# Refining a nanobody against a Nitrospira VapC toxin

A tryptophan on a helix is the landmark of this binding site on a VapC family toxin, part of a type II toxin-antitoxin system from Nitrospira. The site also offers acidic side chains, a largely nonpolar patch, and a stretch where positive and negative charges mix.

Target sequence: MTGLDTKVLVRYLVQDAPAKSKAATQLIEKQCSQENPGFLNHLVLCETLWILEGCYRQTKETLVKTIEHVLRVAQLRVEDPQLVWQALDDYRKSRADFADHLLSRMNGGHDCTTTVTFDRDAGKSPGFSLLQ

Starting nanobody (VHH): QVKLEESGGGLVQAGRSLRLSCAASEHLSSLLAMGWFRQAPGKERESVAVIIIVLDEISYADSVKGRFTISRDNAKKTLYLQMNSLKPEDTAVYYCAALSRSSGSGWSWGQGTQVTVSS

Here is the predicted structure of the unmutated complex.
């Protein structure tokens, strides 16, 4: 199983750097498989979405579709994918960032009854408590 | 949240140069991206030059390609914009901005520095 960093995932998704995007595609589609997948941890997912939104100006609708796609690619394995699916559903219903919802779901998995935040949008969501 | 402080703006004749500086409160390598944006009176803020630090990639607005150069000095925690061959249409407030790994806020912005290009 091969760990993939943020650069590799972004080049694969955006296809904006011909040589590096070709290399990322060859790695994921030709060298990775269901039996020997590329691994994506939660940090890489969050960094990828921040870059896609902030630098590539992708909409929330596109970001949601991107996460769904990544979760369904047989050559890729995502860290704790049930938490990612749960965070994705939370994200659809909220103005808060995907990373906020993933953070809350991860904390819940460690028996946290709430996640305390200064973020007003996150604080409106189930699983958060706003610290003013 | 990263704090950003711009300097180097001013009044300059068309055809001349200015160099803007932006001091950051943290190491630039800890940021996902940094850039320069500008807003002219009555217009929307627009991207001028962006470096995506995690990808090691620089992009420029078409209107400034070949005239402006973004660069950085990691030791000084400083982002630069070298503006050559300035034109009156470059007149704007120039903002330094950074995209960090913190949730909830997108880009962080400096206070802005005025650049005025006279003919």
């Amino acid at each position: 199983m091969t760990g993939l960093d943020t650069k590799v995932l972004v080049r694969y998704l955006v296809q904006d750097a011909p040589a590096k995007s070709k290399a990322a595609t060859q790695l994921i589609e030709k060298q990775c498989s269901q039996e020997n997948p590329g691994f994506l941890n939660h940090l890489v997912l969050c960094e990828t979405l921040w870059i896609l939104e902030g630098c590539y100006r992708q909409t929330k609708e596109t970001l949601v579709k991107t996460i769904e796609h990544v979760l369904r690619v047989a050559q890729l394995r995502v860290e704790d994918p049930q938490l990612v699916w749960q965070a994705l559903d939370d994200y659809r219903k909220s103005r808060a960032d995907f990373a906020d919802h993933l953070l809350s779901r991860m904390n819940g998995g460690h028996d946290c009854t709430t996640t305390v935040t200064f973020d007003r949008d996150a604080g409106k969501s189930p699983g958060f408590s706003l610290l003013q | 949240q990263v704090k950003l402080e711009e300097s180097g703006g001013g009044l300059v004749q068309a055809g001349r140069s200015l160099r803007l500086s932006c001091a950051a409160s943290e190491h630039l390598s800890s940021l996902l991206a940094m850039g320069w944006f500008r807003q002219a009176p009555g217009k929307e803020r627009e991207s001028v030059a962006v470096i995506i630090i995690v990808l090691d990639e620089i992009s420029y607005a078409d209107s400034v390609k070949g005239r402006f150069t973004i660069s950085r000095d990691n030791a000084k925690k400083t982002l630069y914009l070298q503006m050559n061959s300035l034109k009156p249409e470059d007149t704007a407030v120039y903002y330094c901005a950074a995209l960090s790994r913190s949730s909830g806020s997108g880009w962080s912005w400096g206070q802005g520095t005025q650049v005025t290009v006279s003919s």

Every structure here, and every gain, loss or tie in binding, is a computational estimate and not a measurement. Residues are numbered sequentially along each chain, without an antibody numbering scheme.

The landmark is the target's Trp50. At the start, the binder reaches it with Leu32 in CDR1 and Arg101 in CDR3, while CDR2 meets target residues Lys7, Val10, Arg11, Ile51 and Cys55. Each step changes the running best, which is initially the starting design.

Step 1. The changes are E57W and R101Y. The binder's Glu57 forms a salt bridge with target Arg11 but lies near the like-charged Asp16, and its Arg101 pairs with target Glu47 while resting on Trp50. As long as both changes are included, the binder is predicted to fall far short of the running best. No reliable bound arrangement emerges, so there are no new contacts to read. Giving up both salt bridges at once may cost too much in this design.

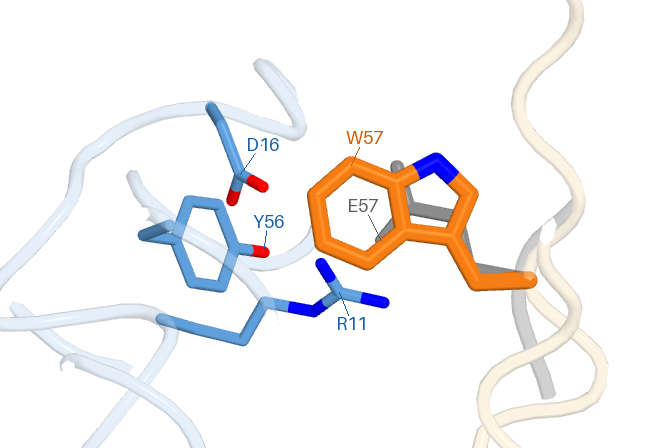
E57W is overlaid on the earlier pose, with the old side chain in gray, the new one in orange and target Arg11, Asp16 and Tyr56 in blue. Dashes in these pictures mark polar contacts in a single prediction; some don't hold up in repeat predictions, and the text doesn't count them.

Step 2. L32Y, V54Y and L55D replace aliphatic binder residues: Leu32 touches target Glu47 and Trp50, Val54 touches target Ile51, and Leu55 touches target Lys7 and Val10. So, this variant versus the running best: it is expected to bind far more weakly. Its placement on the target is uncertain. The tyrosines may be too bulky, or aspartate may be poorly suited to a spot against Val10, but these effects cannot be separated.

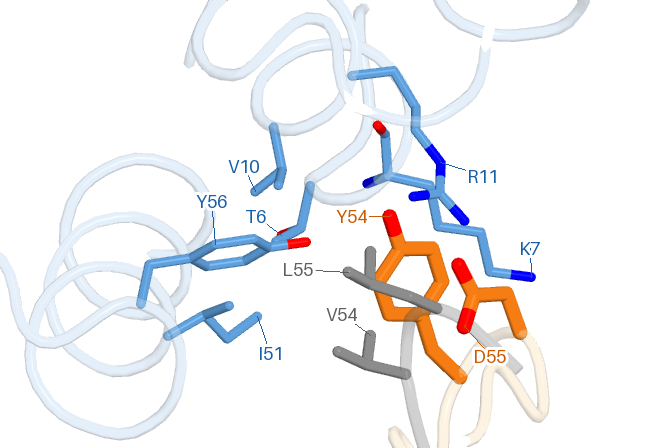
V54Y and L55D are overlaid on the earlier pose near target Lys7, Val10 and Ile51.

Step 3. E57S removes the binder glutamate between target Arg11 and Asp16, and S100T alters a CDR3 serine with no lasting target contact. The variant's predicted engagement with the target intensifies, and it becomes the running best. Ser57 only grazes Arg11, Thr100 still has no steady partner, and the binder's Trp107 gains contact with target Cys55. Relief from repulsion by Asp16 may outweigh the lost salt bridge, although threonine could also help by shaping the loop.

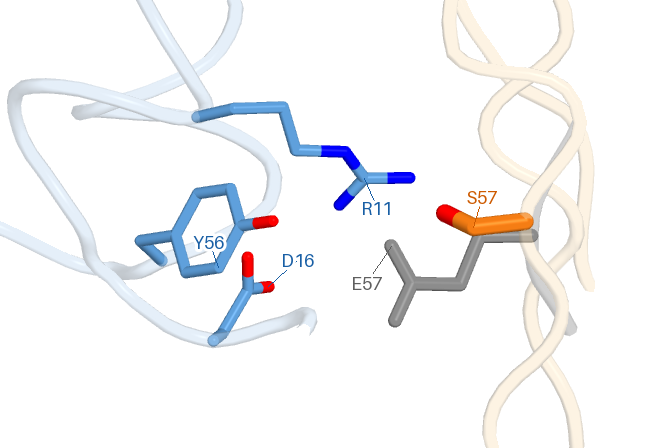
E57S is shown with target Arg11, Asp16 and Tyr56.

Step 4. Next come S57W, L99M and G104R. In the binder, Ser57 grazes target Arg11, Leu99 rests on target Gly54, and Gly104 skims target Asp97, Asp100 and Asp119. If the binder undergoes these changes, its complex is predicted to form about as readily, so the running best stands. Trp57 covers target Arg11, Asp16 and Ala17, and Met99 spreads over target Trp50, Ile51, Gly54 and Cys55. Arg104 lies on Trp50 and forms salt bridges with Asp97 and Asp100. The binder's Ser105 also gains packing, while its Ser103 loses a hydrogen bond to Asp100. The contacts do not explain why this fuller interface brings no gain.

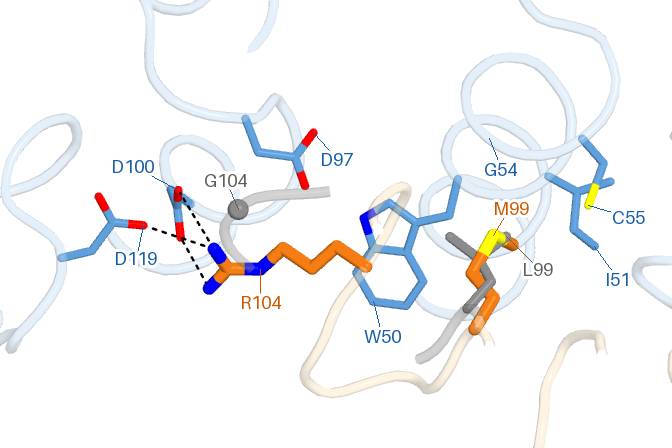
L99M and G104R are shown with target Trp50, Ile51, Gly54, Cys55, Asp97 and Asp100.

Step 5. S57W and G104R now appear with Leu99 left in place, again replacing residues that only brush target Arg11 and the aspartates. Following these changes, computed binding is essentially unaltered, and neither is kept. Trp57 again covers target Arg11, Asp16 and Ala17, but Arg104 finds no stable partner. This suggests that the arginine's seating depends on the rest of CDR3, including position 99.

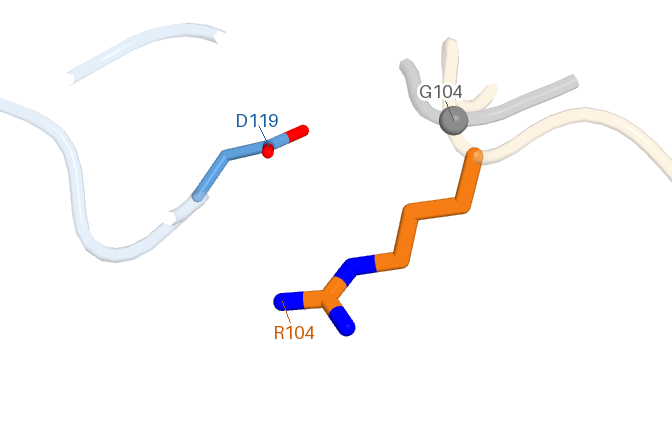
G104R is shown with target Asp119.

Step 6. This step combines S57W, L99M and R101Y. Beforehand, Ser57 brushes target Arg11, Leu99 meets target Gly54, and Arg101 pairs with target Glu47 beside Trp50. As long as this set is included, the binder is expected to outbind the running best, and all three changes are carried forward. Tyr101 hydrogen-bonds to Glu47 and lies against both it and Trp50. Met99 reaches target Trp50, Gly54 and Cys55, and Trp57 rests on target Asp16 and Ala17. Broader packing plausibly repays the loss of the salt bridge and of binder Ser103's hydrogen bond. Trp57 and Tyr101 also appear in step 1, so their value seems to depend on the residues around them.

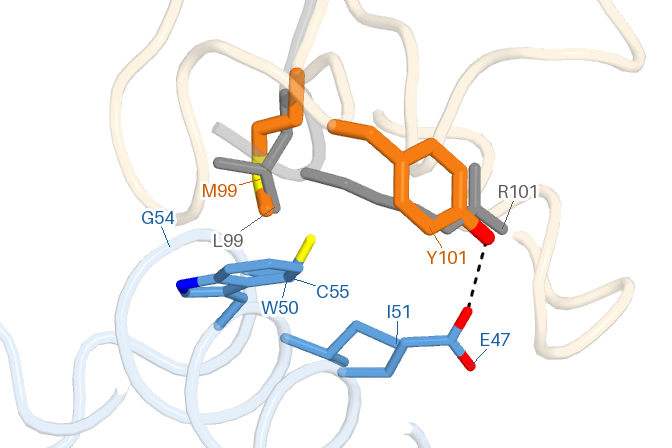
L99M and R101Y are shown with target Glu47, Trp50, Ile51, Gly54 and Cys55.

Step 7. The changes are V54A, D56W and W107Y. The binder's Val54 sits against target Thr6 and Ile51, its Asp56 grazes target Lys7, and its Trp107 covers target Gly54 and Cys55 while hydrogen-bonding to the Gly54 backbone. Set against the running best, this variant binds far more weakly in the prediction. It settles into no trustworthy pose. Tyrosine may be unable to reproduce the indole's hydrogen bond, though either CDR2 change could also be responsible.

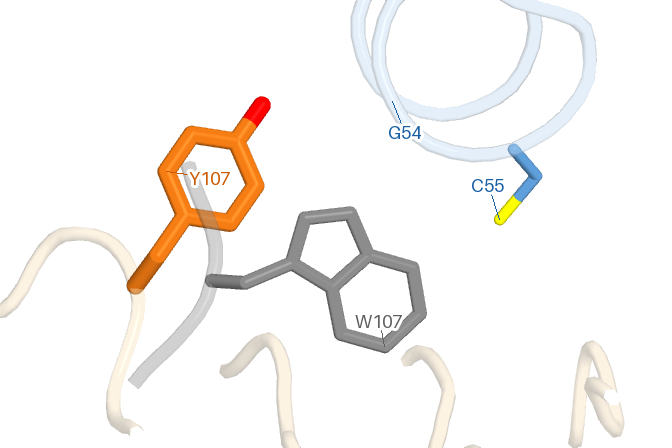
W107Y is overlaid on the earlier pose beside target Gly54 and Cys55.

Step 8. G104R is made alone, at a binder glycine that now lightly touches target Trp50. The variant's modelled engagement with the target strengthens, and Arg104 joins the running best. It lies along Trp50 and forms salt bridges with target Asp97 and Asp100, while binder Met99 gives up its Trp50 contact. Arginine likely suits this spot because it can pack against a ring and deliver charge to an acidic patch. This design differs from the step 4 variant only in having Tyr101 for Arg101, which suggests that the tyrosine also helps in this setting.

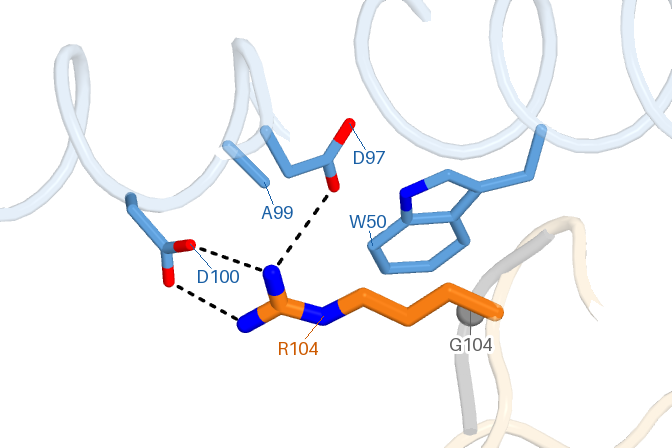
G104R is shown with target Trp50, Asp97, Ala99 and Asp100.

Step 9. R104M puts a long, neutral side chain in place of the arginine that contacts target Trp50, Asp97 and Asp100. If the binder undergoes R104M, its complex is expected to form much less readily. The variant cannot be placed with confidence. Methionine can pack but cannot form salt bridges, so the charged group is probably central to what arginine offers here.

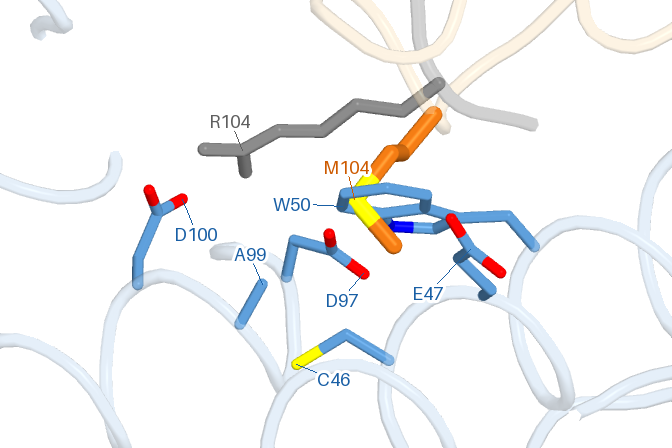
R104M is overlaid on the earlier pose near target Trp50, Asp97 and Asp100.

Step 10. M99I replaces the binder methionine lying across target Ile51, Gly54 and Cys55. Following M99I, predicted binding is greatly reduced. Ile99 retains only Gly54, although binder Val54 picks up contact with Ile51. Leucine at this position has similarly limited contact, which suggests that a longer, unbranched chain is needed to span the patch.

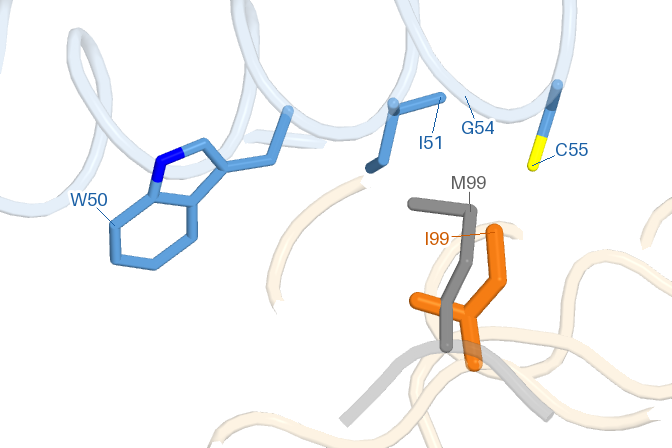
M99I is shown with target Trp50, Ile51, Gly54 and Cys55.

Step 11. L32M, L55T and W57M come together. The binder's Leu32 touches target Trp50, its Leu55 nestles among target Thr6, Lys7, Val10, Ile51 and Tyr56, and its Trp57 covers target Arg11, Asp16 and Ala17. As long as these changes are included, the binder is predicted to underperform the running best by a wide margin. No dependable complex results. A small, polar threonine may underfill the space Leu55 occupies, but no single change can be blamed.

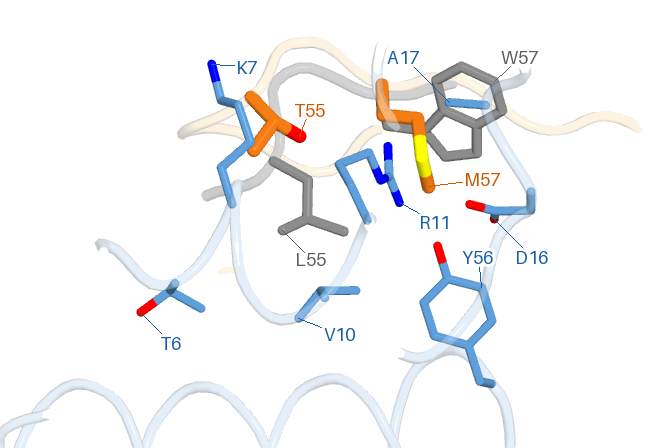
L55T and W57M are overlaid on the earlier pose near target Lys7, Val10, Arg11, Asp16 and Ala17.

Step 12. R104K exchanges one positive residue for another where the binder meets target Trp50, Asp97 and Asp100. So, the R104K variant versus the running best: its computed binding is far weaker. Lys104 keeps the Trp50 contact and the Asp100 salt bridge but misses Asp97. Elsewhere some packing is gained, and binder Trp57 loses target Arg11. Charge alone appears insufficient, probably because arginine's broad guanidinium group spans the aspartates as lysine's amine cannot.

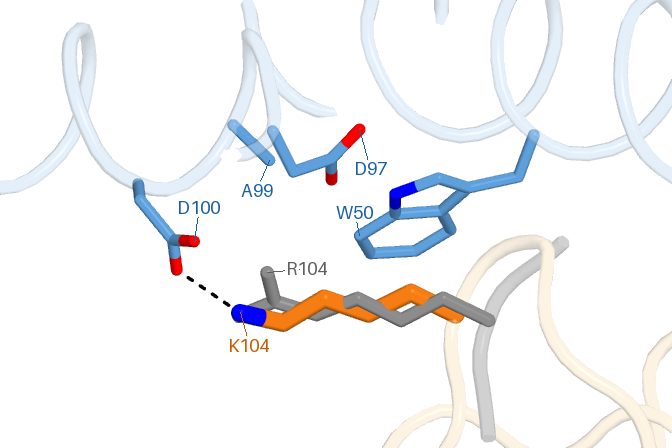
R104K is shown with target Trp50, Asp97, Ala99 and Asp100.

Step 13. M99V and S105F both fall in CDR3. Met99 spans target Ile51, Gly54 and Cys55, while Ser105 touches target Trp50 and Glu53 and hydrogen-bonds to the latter. The variant's predicted engagement with the target fades sharply. Its binding geometry is unresolved. Valine may share isoleucine's short reach, and phenylalanine adds bulk while removing a hydroxyl, so either could contribute.

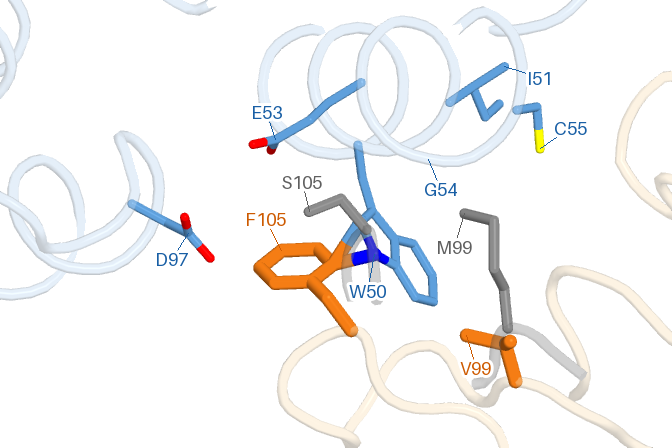
M99V and S105F are overlaid on the earlier pose near target Trp50, Ile51, Glu53, Gly54 and Cys55.

Step 14. S105P alters only the binder serine that rests on target Trp50 and hydrogen-bonds to Glu53. If the binder undergoes S105P, the modelled complex forms far less readily. Pro105 still touches Glu53, but without the hydrogen bond or the Trp50 contact. The binder's Met99 also loses target Ile51 and Cys55, and its Tyr101 no longer packs against target Glu47. Proline's constrained backbone may therefore disturb much of the loop.

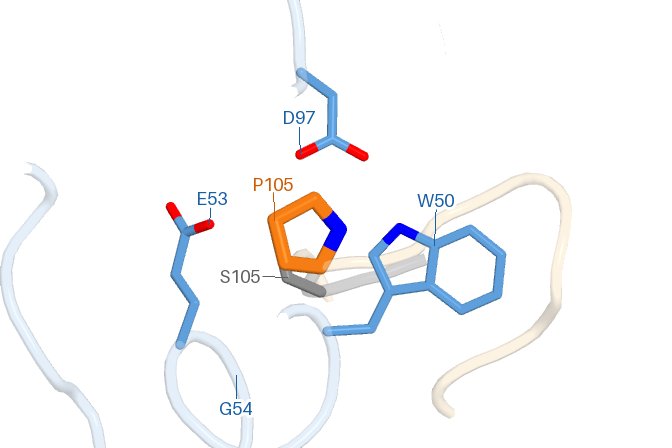
S105P is shown with target Trp50, Glu53, Gly54 and Asp97.

Step 15. W57L places an aliphatic side chain where the binder's indole covers target Arg11, Asp16 and Ala17. Following W57L, expected binding to the target is reduced. Leu57 makes only glancing contact with target Arg11, Asp16 and Tyr56. A broad ring seems better able to reach across to this target loop.

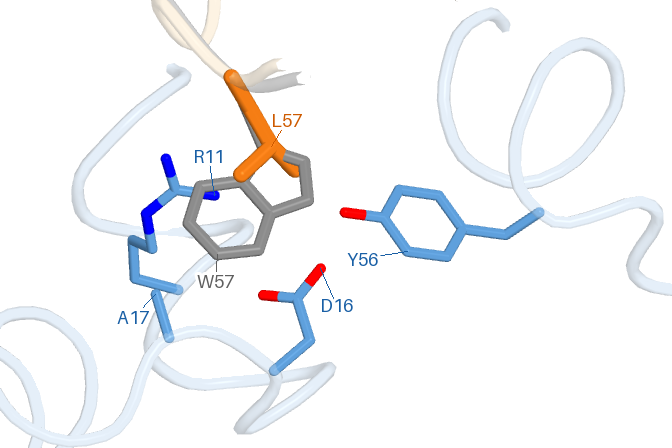
W57L is shown with target Arg11, Asp16, Ala17 and Tyr56.

Step 16. W57S and R104G restore earlier binder residues, replacing the tryptophan on target Arg11, Asp16 and Ala17 and the arginine on target Trp50, Asp97 and Asp100. As long as both changes are included, the binder is predicted to trail the running best. Ser57 merely brushes Arg11 and Gly104 skims Trp50, which binder Met99 contacts again. The loss agrees with steps 8 and 15, yet it is milder than with methionine or lysine at 104. An ill-suited side chain there may cost more than having none.

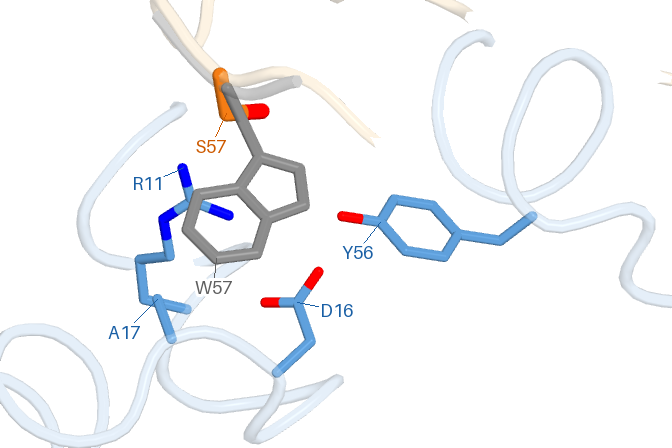
W57S is shown with target Arg11, Asp16, Ala17 and Tyr56.

The best design overall is the one from step 8, which carries E57W, L99M, S100T, R101Y and G104R relative to the start. It is predicted to bind far better than the starting nanobody, and its interface is modelled with confidence.

Final sequence: QVKLEESGGGLVQAGRSLRLSCAASEHLSSLLAMGWFRQAPGKERESVAVIIIVLDWISYADSVKGRFTISRDNAKKTLYLQMNSLKPEDTAVYYCAAMTYSSRSGWSWGQGTQVTVSS

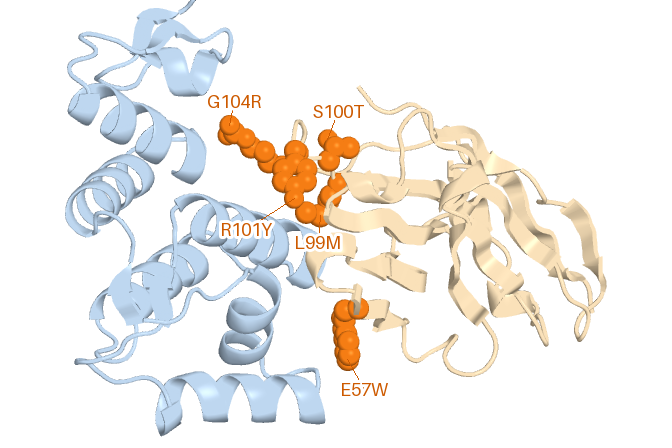
The final complex is shown with the target in pale blue, the binder in pale orange and the side chains that differ from the start as orange spheres.

Against this target, the predictions favor a CDR3 that packs around Trp50 while pairing with the acidic residues nearby. The binder's position 104 does best with arginine, which reaches target Asp97 and Asp100, and position 99 with a flexible methionine across target Ile51, Gly54 and Cys55. Binder Tyr101 and Ser105 combine contact on Trp50 with hydrogen bonds to target Glu47 and Glu53, respectively. These preferences seem linked, since the gain from Arg104 is seen with Met99 and Tyr101 already present.

In CDR2, the predictions favor a large aromatic residue at 57 over target Arg11, Asp16 and Ala17. They also support keeping the binder's nonpolar Leu32, Val54, Leu55 and Trp107, although these are changed only in groups, and the separate effect of Thr100 is unknown. The choices to avoid are lysine or methionine at 104, a short branched side chain at 99, proline at 105 and leucine in place of Trp57.